Designing a minibinder for a Curtobacterium MmcQ/YjbR protein

The target is an MmcQ/YjbR family DNA-binding protein from Curtobacterium, or possibly one domain of it. Its site combines strands with several loops and offers hydrophobic, charged and backbone groups.

Target sequence: MDGTTLHTIVARTAMALPAVTETQPFGEGTDVYKVVDKMFAMNAELRGVAIVNLKCAPPHGAALVRDHPEITPGWHMDKRHWITLSPGEGIDEQMVEDLVANAWDLVVAGLPRARRPYDPGRGAGPA

The starting binder has 65 residues and three helices: EDLGLFDLLMEKIRSLMNRRERREGRRIRREYAAAYNADDADELDRVMDEFEDFASEVRERARRQ

Modelled complex:
Amino acid sequence: MDGTTLHTIVARTAMALPAVTETQPFGEGTDVYKVVDKMFAMNAELRGVAIVNLKCAPPHGAALVRDHPEITPGWHMDKRHWITLSPGEGIDEQMVEDLVANAWDLVVAGLPRARRPYDPGRGAGPA
Amino acid sequence: EDLGLFDLLMEKIRSLMNRRERREGRRIRREYAAAYNADDADELDRVMDEFEDFASEVRERARRQ
């Protein structure tokens, strides 16, 4: 999948989830996605190439990095809890959608129960 | 030292920063580097949030001027 499509899918998927905001704190070309003021995804560019940073559980991130050349440990972020996606043939729409939703779920699971957005379709309910 | 994404993001706003903001940016960078070298996930998240707020403030001030 190309970089424009990658960024479009991330933005569309993130904005369809509950309580998500999109901002550009560093200017055009960098989009930050937060749920209840916690970042879970970022669309950015590295040397003109689209990249995506996503929050990820460490065992899952390690498996993704091992199995996908397009996926690396978070580029100079918390390397255990972030991954970086690059454009490439090993990345498809369903995978990106699932990873964005998993990033949202992970951040929400870390919120105090009273602050969690409710989404019965995502499993981020009153647990 | 190279902080990759952090330095790339700081560079996007560097030309907008005044003298006080340049000092504050250097302080935030030192905090991020320390957290990164210590593998302190919670501190990295906290400093990135502080960096985002700082960047937004720099851009908003520069836009008004």

All structures and binding outcomes here are computed predictions, with nothing measured experimentally. Each round changes the best binder so far, called the reference, and is compared with it.

1. Binder Y36 in helix 2 rests on target H76, and L44 in helix 3 on target D78. Is a colleague right to expect weaker binding from Y36->W/L44->Q? Yes, predicted binding is weaker. W36 shifts to target M77, Q44 only grazes D78, and binder K12 loses its hydrogen bond to the target's E28 backbone. Either the larger ring or the polar glutamine may fit this loop less well.

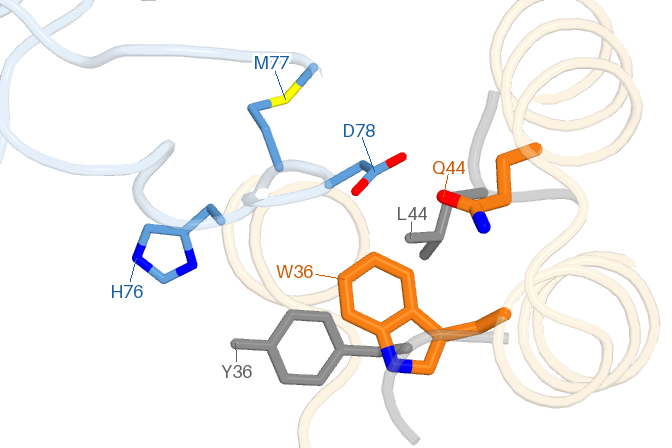
Y36->W/L44->Q near target H76, M77 and D78, with old side chains gray, new ones orange and target residues blue. Only one of the repeated predictions is pictured each time, with dashes for its possible hydrogen bonds; the discussion ignores those that don't recur across predictions.

2. Binder K12 in helix 1 lies against target F26 and hydrogen-bonds to the E28 backbone. Will the target be bound less tightly in the model after K12->I? Yes, less tightly. I12 just brushes target F26 and T30. Isoleucine probably lacks the reach of lysine, and its side chain cannot donate a hydrogen bond.

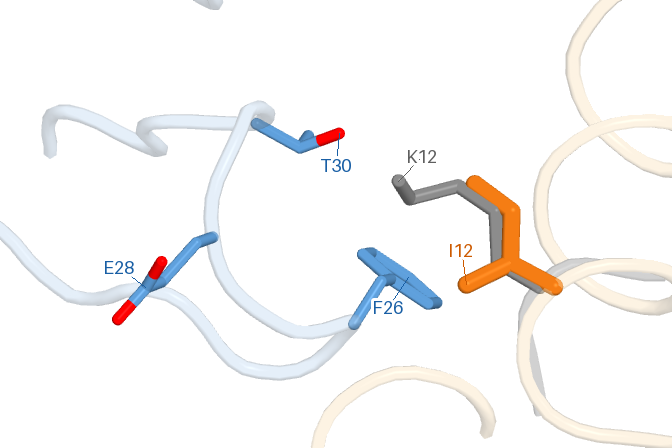
K12->I near target F26, E28 and T30.

3. Binder L8 in helix 1 touches target L46 and W75, and Y32 in helix 2 hydrogen-bonds to the H76 backbone. Binder E52 in helix 3 meets target P25 and F26 and forms a salt bridge with K34. Does predicted binding get worse or better with L8->Y/Y32->Q/E52->M? Much worse. No reliable complex emerges, so there are no contacts to assign blame.

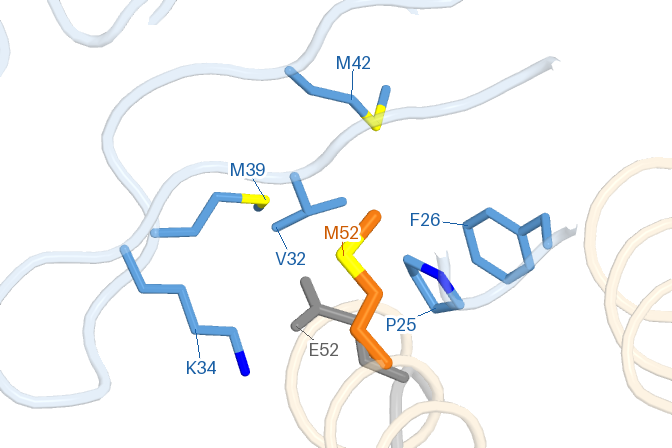
E52->M near target P25, F26 and K34.

4. Binder Y32 and Y36 both engage target H76, while the backbone of D39, in a binder loop, hydrogen-bonds to target R80. Is Y32->Q/Y36->N/D39->Q predicted to impair binding? Yes, severely, and the binder's placement becomes uncertain. Losing two aromatic rings beside H76 is a plausible cause, though the changes are not separated.

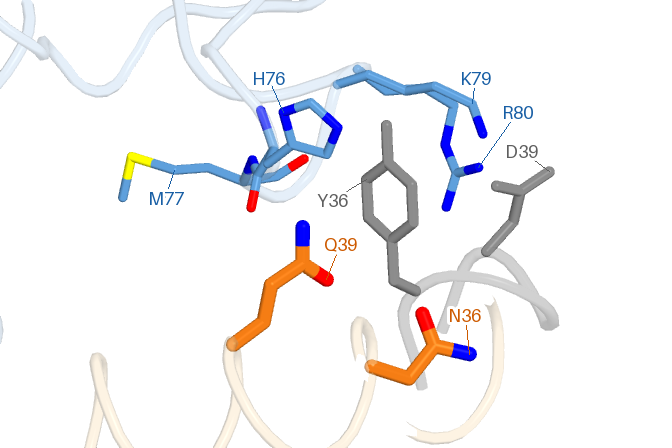
D39->Q/Y36->N laid onto the reference pose, near target H76, M77 and R80.

5. Binder D39 bonds through its backbone to target R80, and A41 in helix 3 touches target D78. Would D39->E/A41->H likely compromise the binder's hold? Unlikely, as the predicted hold is about the same. E39 keeps the backbone bond, and H41 reaches target H81 as well as D78. Binder D49 gains a salt bridge with target K38, and A55 meets target P25. The added contacts bring no clear benefit, so the reference stays.

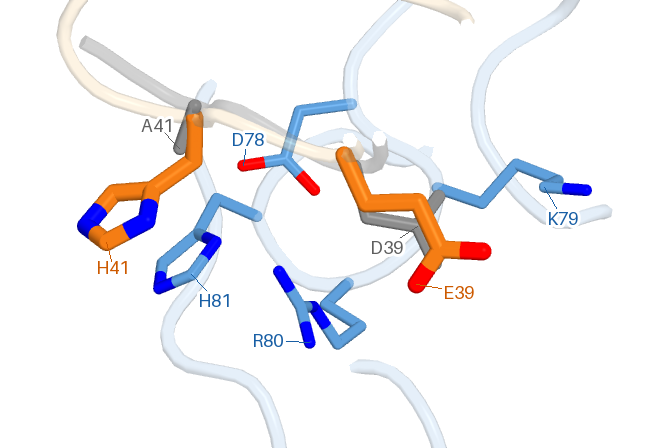
A41->H/D39->E near target D78, R80 and H81.

6. Binder G4, in the opening loop, skims target W75 and H76. K12 engages target F26 and E28, and binder D45 in helix 3 forms a salt bridge with target K55. Should we expect poorer binding from G4->M/K12->W/D45->I? Yes, the prediction is far poorer, with no dependable binding position. Added bulk and the removal of two polar anchors could each contribute.

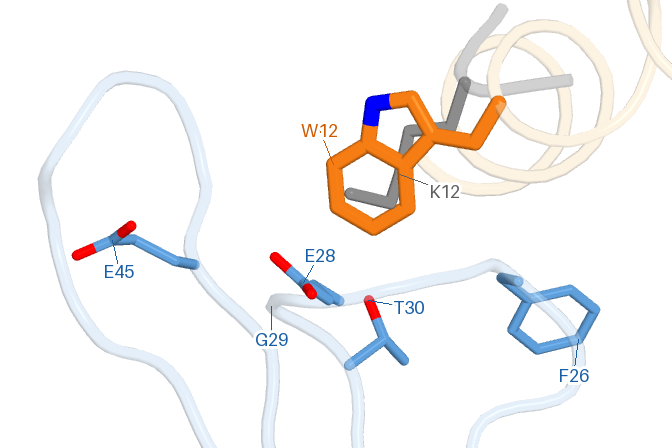
K12->W near target F26, E28 and T30.

7. Binder L5 in helix 1 sits against target W75 and M77. Is the target predicted to be bound less tightly after L5->I? No, more tightly, and this becomes the reference. I5 keeps W75 and trades M77 for target M42. Branching closer to the backbone may suit the hydrophobic surface between those residues in this particular design.

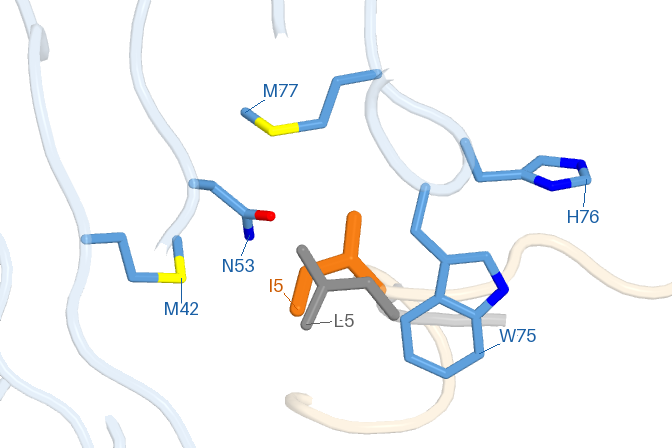
L5->I near target M42, W75 and M77.

8. Binder L3 in the opening loop grazes target H76. R59 in helix 3 hydrogen-bonds to the target's Q24 backbone and lies along F26 and G27. Which way does predicted binding move with L3->F/R59->A? Sharply downward. F3 finds no steady partner, and A59 scarcely reaches target P25. Binder D45, D49 and E52 gain contacts, but D2 and K12 lose hydrogen bonds and I5 leaves target M42. Removing arginine's grip on the loop is a likely, though unisolated, cause.

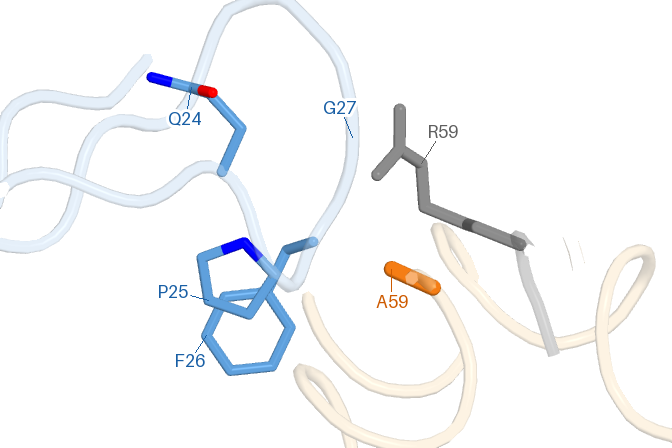
R59->A near target Q24, P25, F26 and G27.

9. Binder G4 lies lightly against target W75 and H76, and L9 in helix 1 contacts target F26, T30 and M42. Does G4->K/L9->V impair modelled binding? Yes, greatly, leaving no trustworthy pose. Valine may be too short to fill leucine's place, or lysine may crowd the space that glycine leaves open.

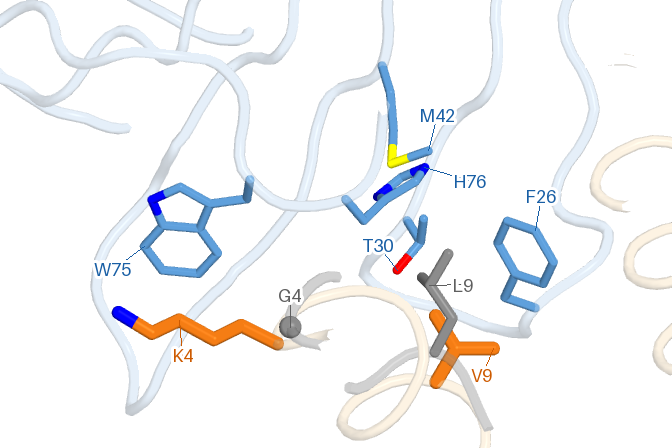
G4->K/L9->V near target F26, T30, M42, W75 and H76.

10. Binder L44 rests on target D78. Would L44->M be expected to loosen the hold? No, the predicted hold stays about the same. M44 touches target M77 as well as D78, suggesting that either hydrophobic side chain serves here. The reference keeps leucine.

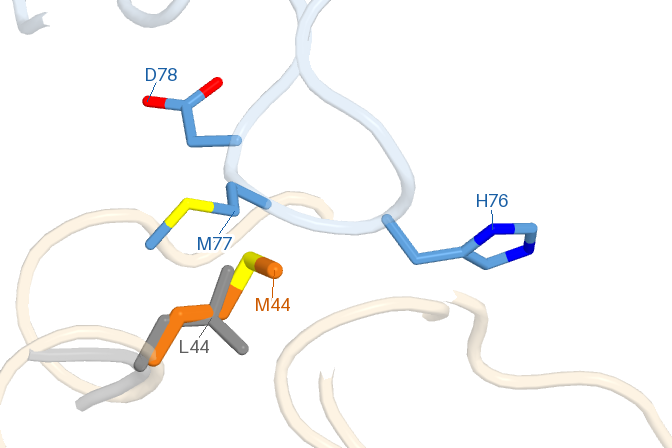
L44->M near target M77 and D78.

11. Three positions in helix 3 change together. L44 touches target D78, E52 meets target P25, F26 and K34, and A55 touches target F26. Is a colleague right to predict weaker binding for L44->M/E52->A/A55->G? No, computed binding is stronger, and all three are carried forward. M44 adds target M77, A52 keeps only P25, and G55 skims P25 and F26. Binder D45 gains a hydrogen bond to target W82. D49 trades its salt bridge with target K34 for a backbone hydrogen bond and settles against K38. Binder I5 loses target M42, and K12 its bond to E28. Since M44 alone makes little difference, the smaller residues may be letting helix 3 seat better.

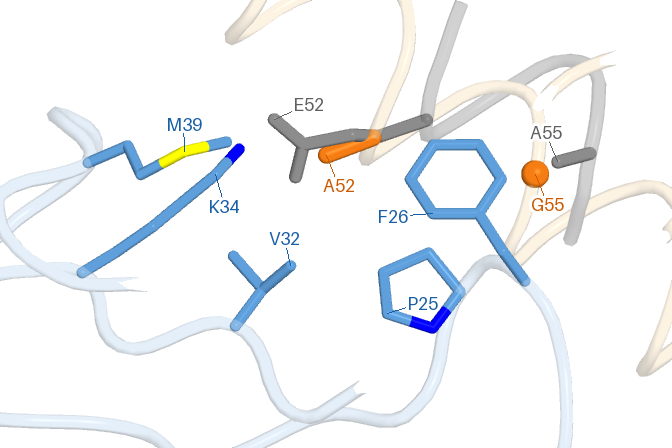
E52->A/A55->G near target P25, F26 and K34.

12. Binder L9 now contacts target F26 and M42. Will modelled binding be less tight after L9->I? Yes, far less tight. I9 touches the same two residues, so the contacts do not explain the drop. Leucine's exact shape, or its greater preference for a helix, may matter.

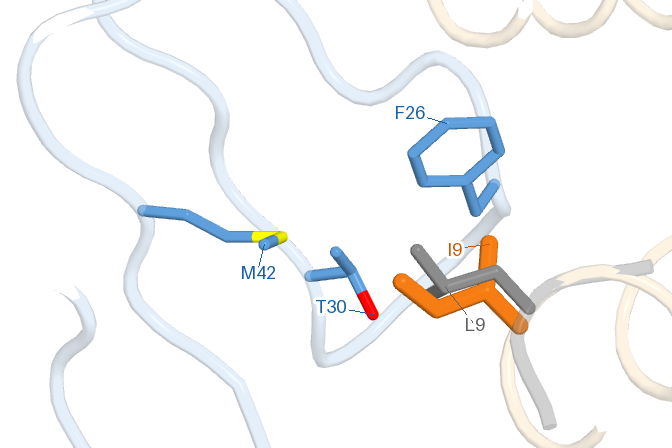
L9->I near target F26, T30 and M42.

13. Binder G4 skims target W75 and H76, A52 touches target P25, and G55 skims P25 and F26. Is the prediction worse or better with G4->L/A52->N/G55->R? Much worse, and the binder has no well-defined placement. All three changes enlarge small residues facing the target, so crowding is a reasonable guess.

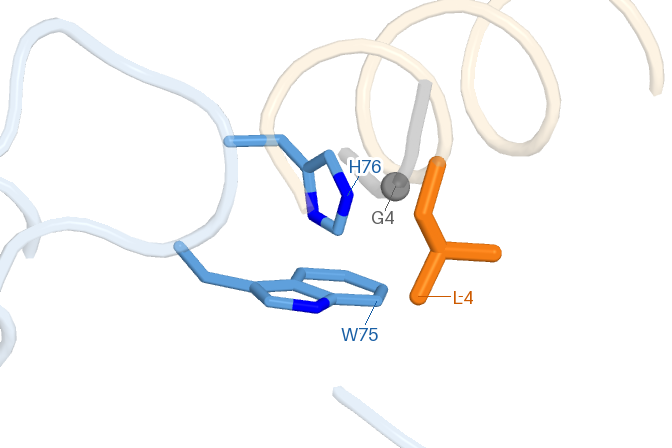
G4->L laid onto the reference pose, near target W75 and H76.

14. Binder F51 in helix 3 lies against target F26, and R59 spans target Q24 through G27. Is F51->M/R59->Q expected to impair binding? Yes, predicted binding falls. M51 still touches F26, but Q59 only brushes the loop and makes no bond to the Q24 backbone. The shorter glutamine, the lost aromatic pairing or both may be responsible.

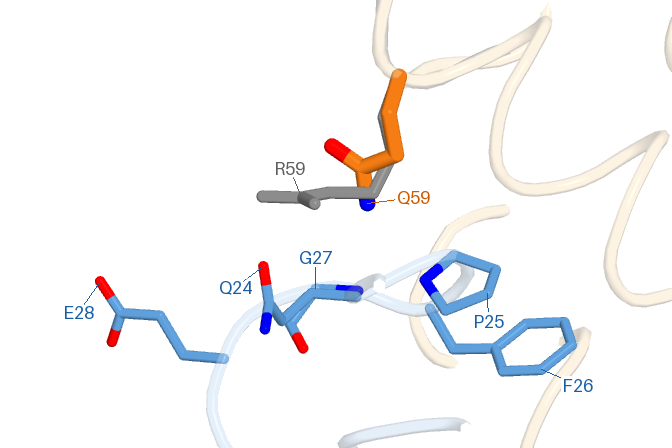
R59->Q near target Q24, P25, F26 and G27.

15. Binder D45 pairs with target K55 and hydrogen-bonds to W82, while R59 holds the target's Q24 to G27 loop. Would D45->L/R59->K likely compromise the hold? Yes, the predicted loss is large. K59 keeps the Q24 bond and touches P25 and G27, but not F26. L45 only grazes target M39, K55 and W82, and binder D49 loses its links to target K34 and K38. Helix 1 gains some hydrophobic contacts. With lysine preserving much of arginine's role, the missing aspartate is the stronger suspect, though it is not tested alone.

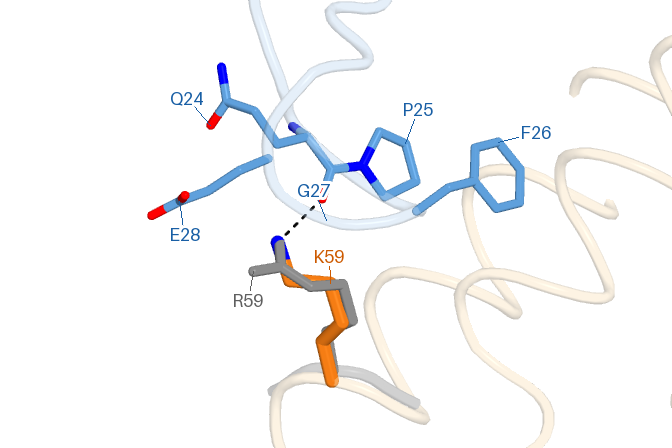
R59->K near target Q24, P25, F26 and G27.

16. Binder I5 now touches target W75 and H76. Should we expect poorer binding from I5->L, which restores the starting residue? No, predicted binding is comparable, and the reference keeps isoleucine. L5 touches target W75 and M77. Isoleucine's earlier advantage may depend on the M42 contact, which disappears in round 11.

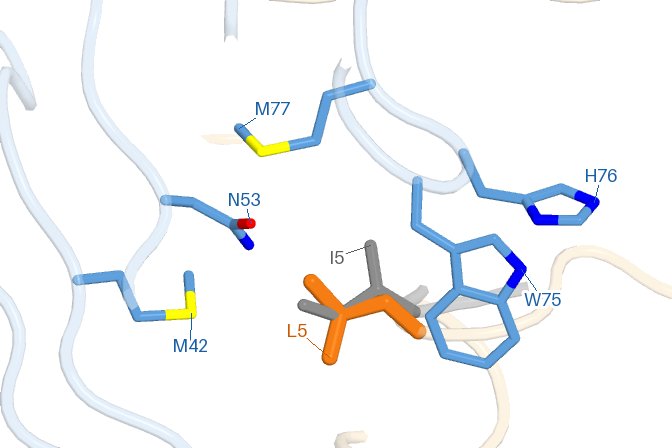
I5->L near target W75, H76 and M77.

17. Binder L9 contacts target F26 and M42, R46 in helix 3 grazes target K38, and G55 skims target P25 and F26. Is the target predicted to be bound less tightly after L9->G/R46->G/G55->E? Yes, far less, with no credible complex. Stripping away L9 probably hurts, given round 12. Two new glycines could also destabilize the helices, and glutamate may crowd the target loop.

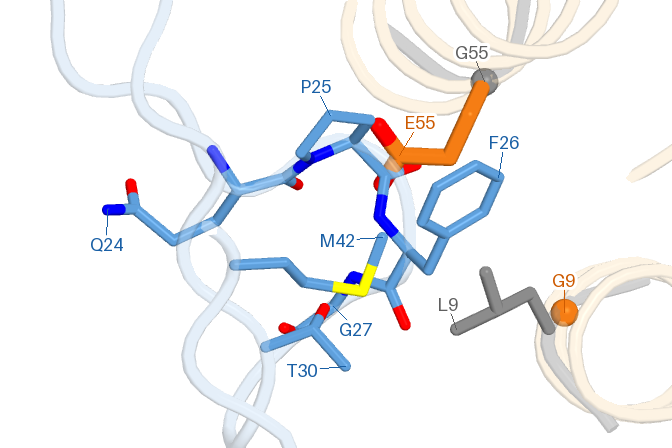
L9->G/G55->E laid onto the reference pose, near target P25, F26 and M42.

18. Binder L8 touches target W75, and S56 in helix 3 lightly meets target T23 and P25. Does computed binding get worse or better with L8->F/S56->V? Better, and both changes are kept. F8 reaches target L46 as well as W75, V56 sits firmly against T23 and P25, and binder D45 makes fuller contact with target W82. Both changes plausibly cover more nonpolar surface, but their shares are unknown.

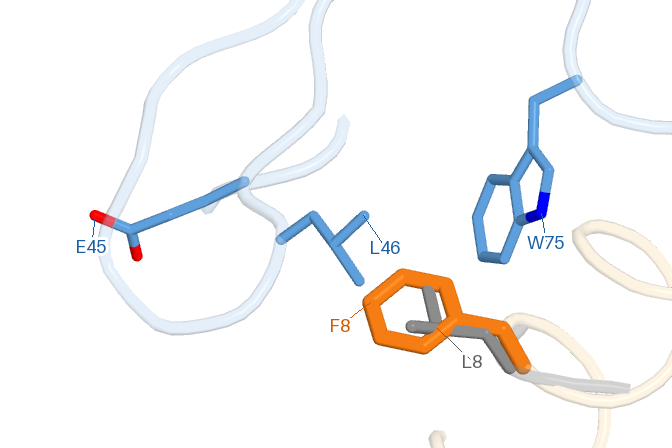
L8->F near target E45, L46 and W75.

The best design carries L5->I/L8->F/L44->M/E52->A/A55->G/S56->V. Its modelled interface is confident, and its predicted binding is far better than that of the starting binder.

Final sequence: EDLGIFDFLMEKIRSLMNRRERREGRRIRREYAAAYNADDADEMDRVMDEFADFGVEVRERARRQ

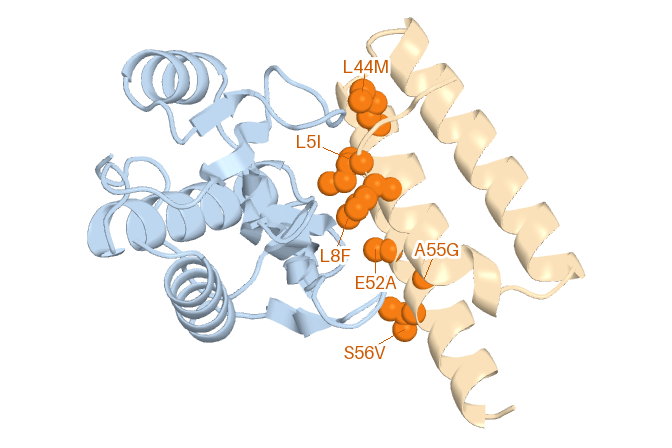
The final complex, with the target pale blue, the binder pale orange and side chains that differ from the start as orange spheres.

The predictions favor a hydrophobic cradle for target F26, built from binder L9, I13, F51 and the long chain of K12. Position 9 is especially particular, faring much worse even with isoleucine, and K12 also does better than isoleucine. Against target W75, they favor isoleucine or leucine at binder position 5, with phenylalanine at 8 extending to target L46. Near target P25, they favor small residues at binder positions 52 and 55, valine at 56, and arginine at 59 to bond with the Q24 backbone.

The charged part of the site appears to want acidic partners: binder D45 for target K55 and W82, D49 for K38, and D53 for K34. Along the target's H76 to D78 loop, the predictions favor keeping binder Y32 and Y36, with leucine or methionine at 44. They argue against enlarging binder G4 or G55, putting a hydrophobic residue at 45, or replacing R59, although these warnings all come from rounds with several changes at once.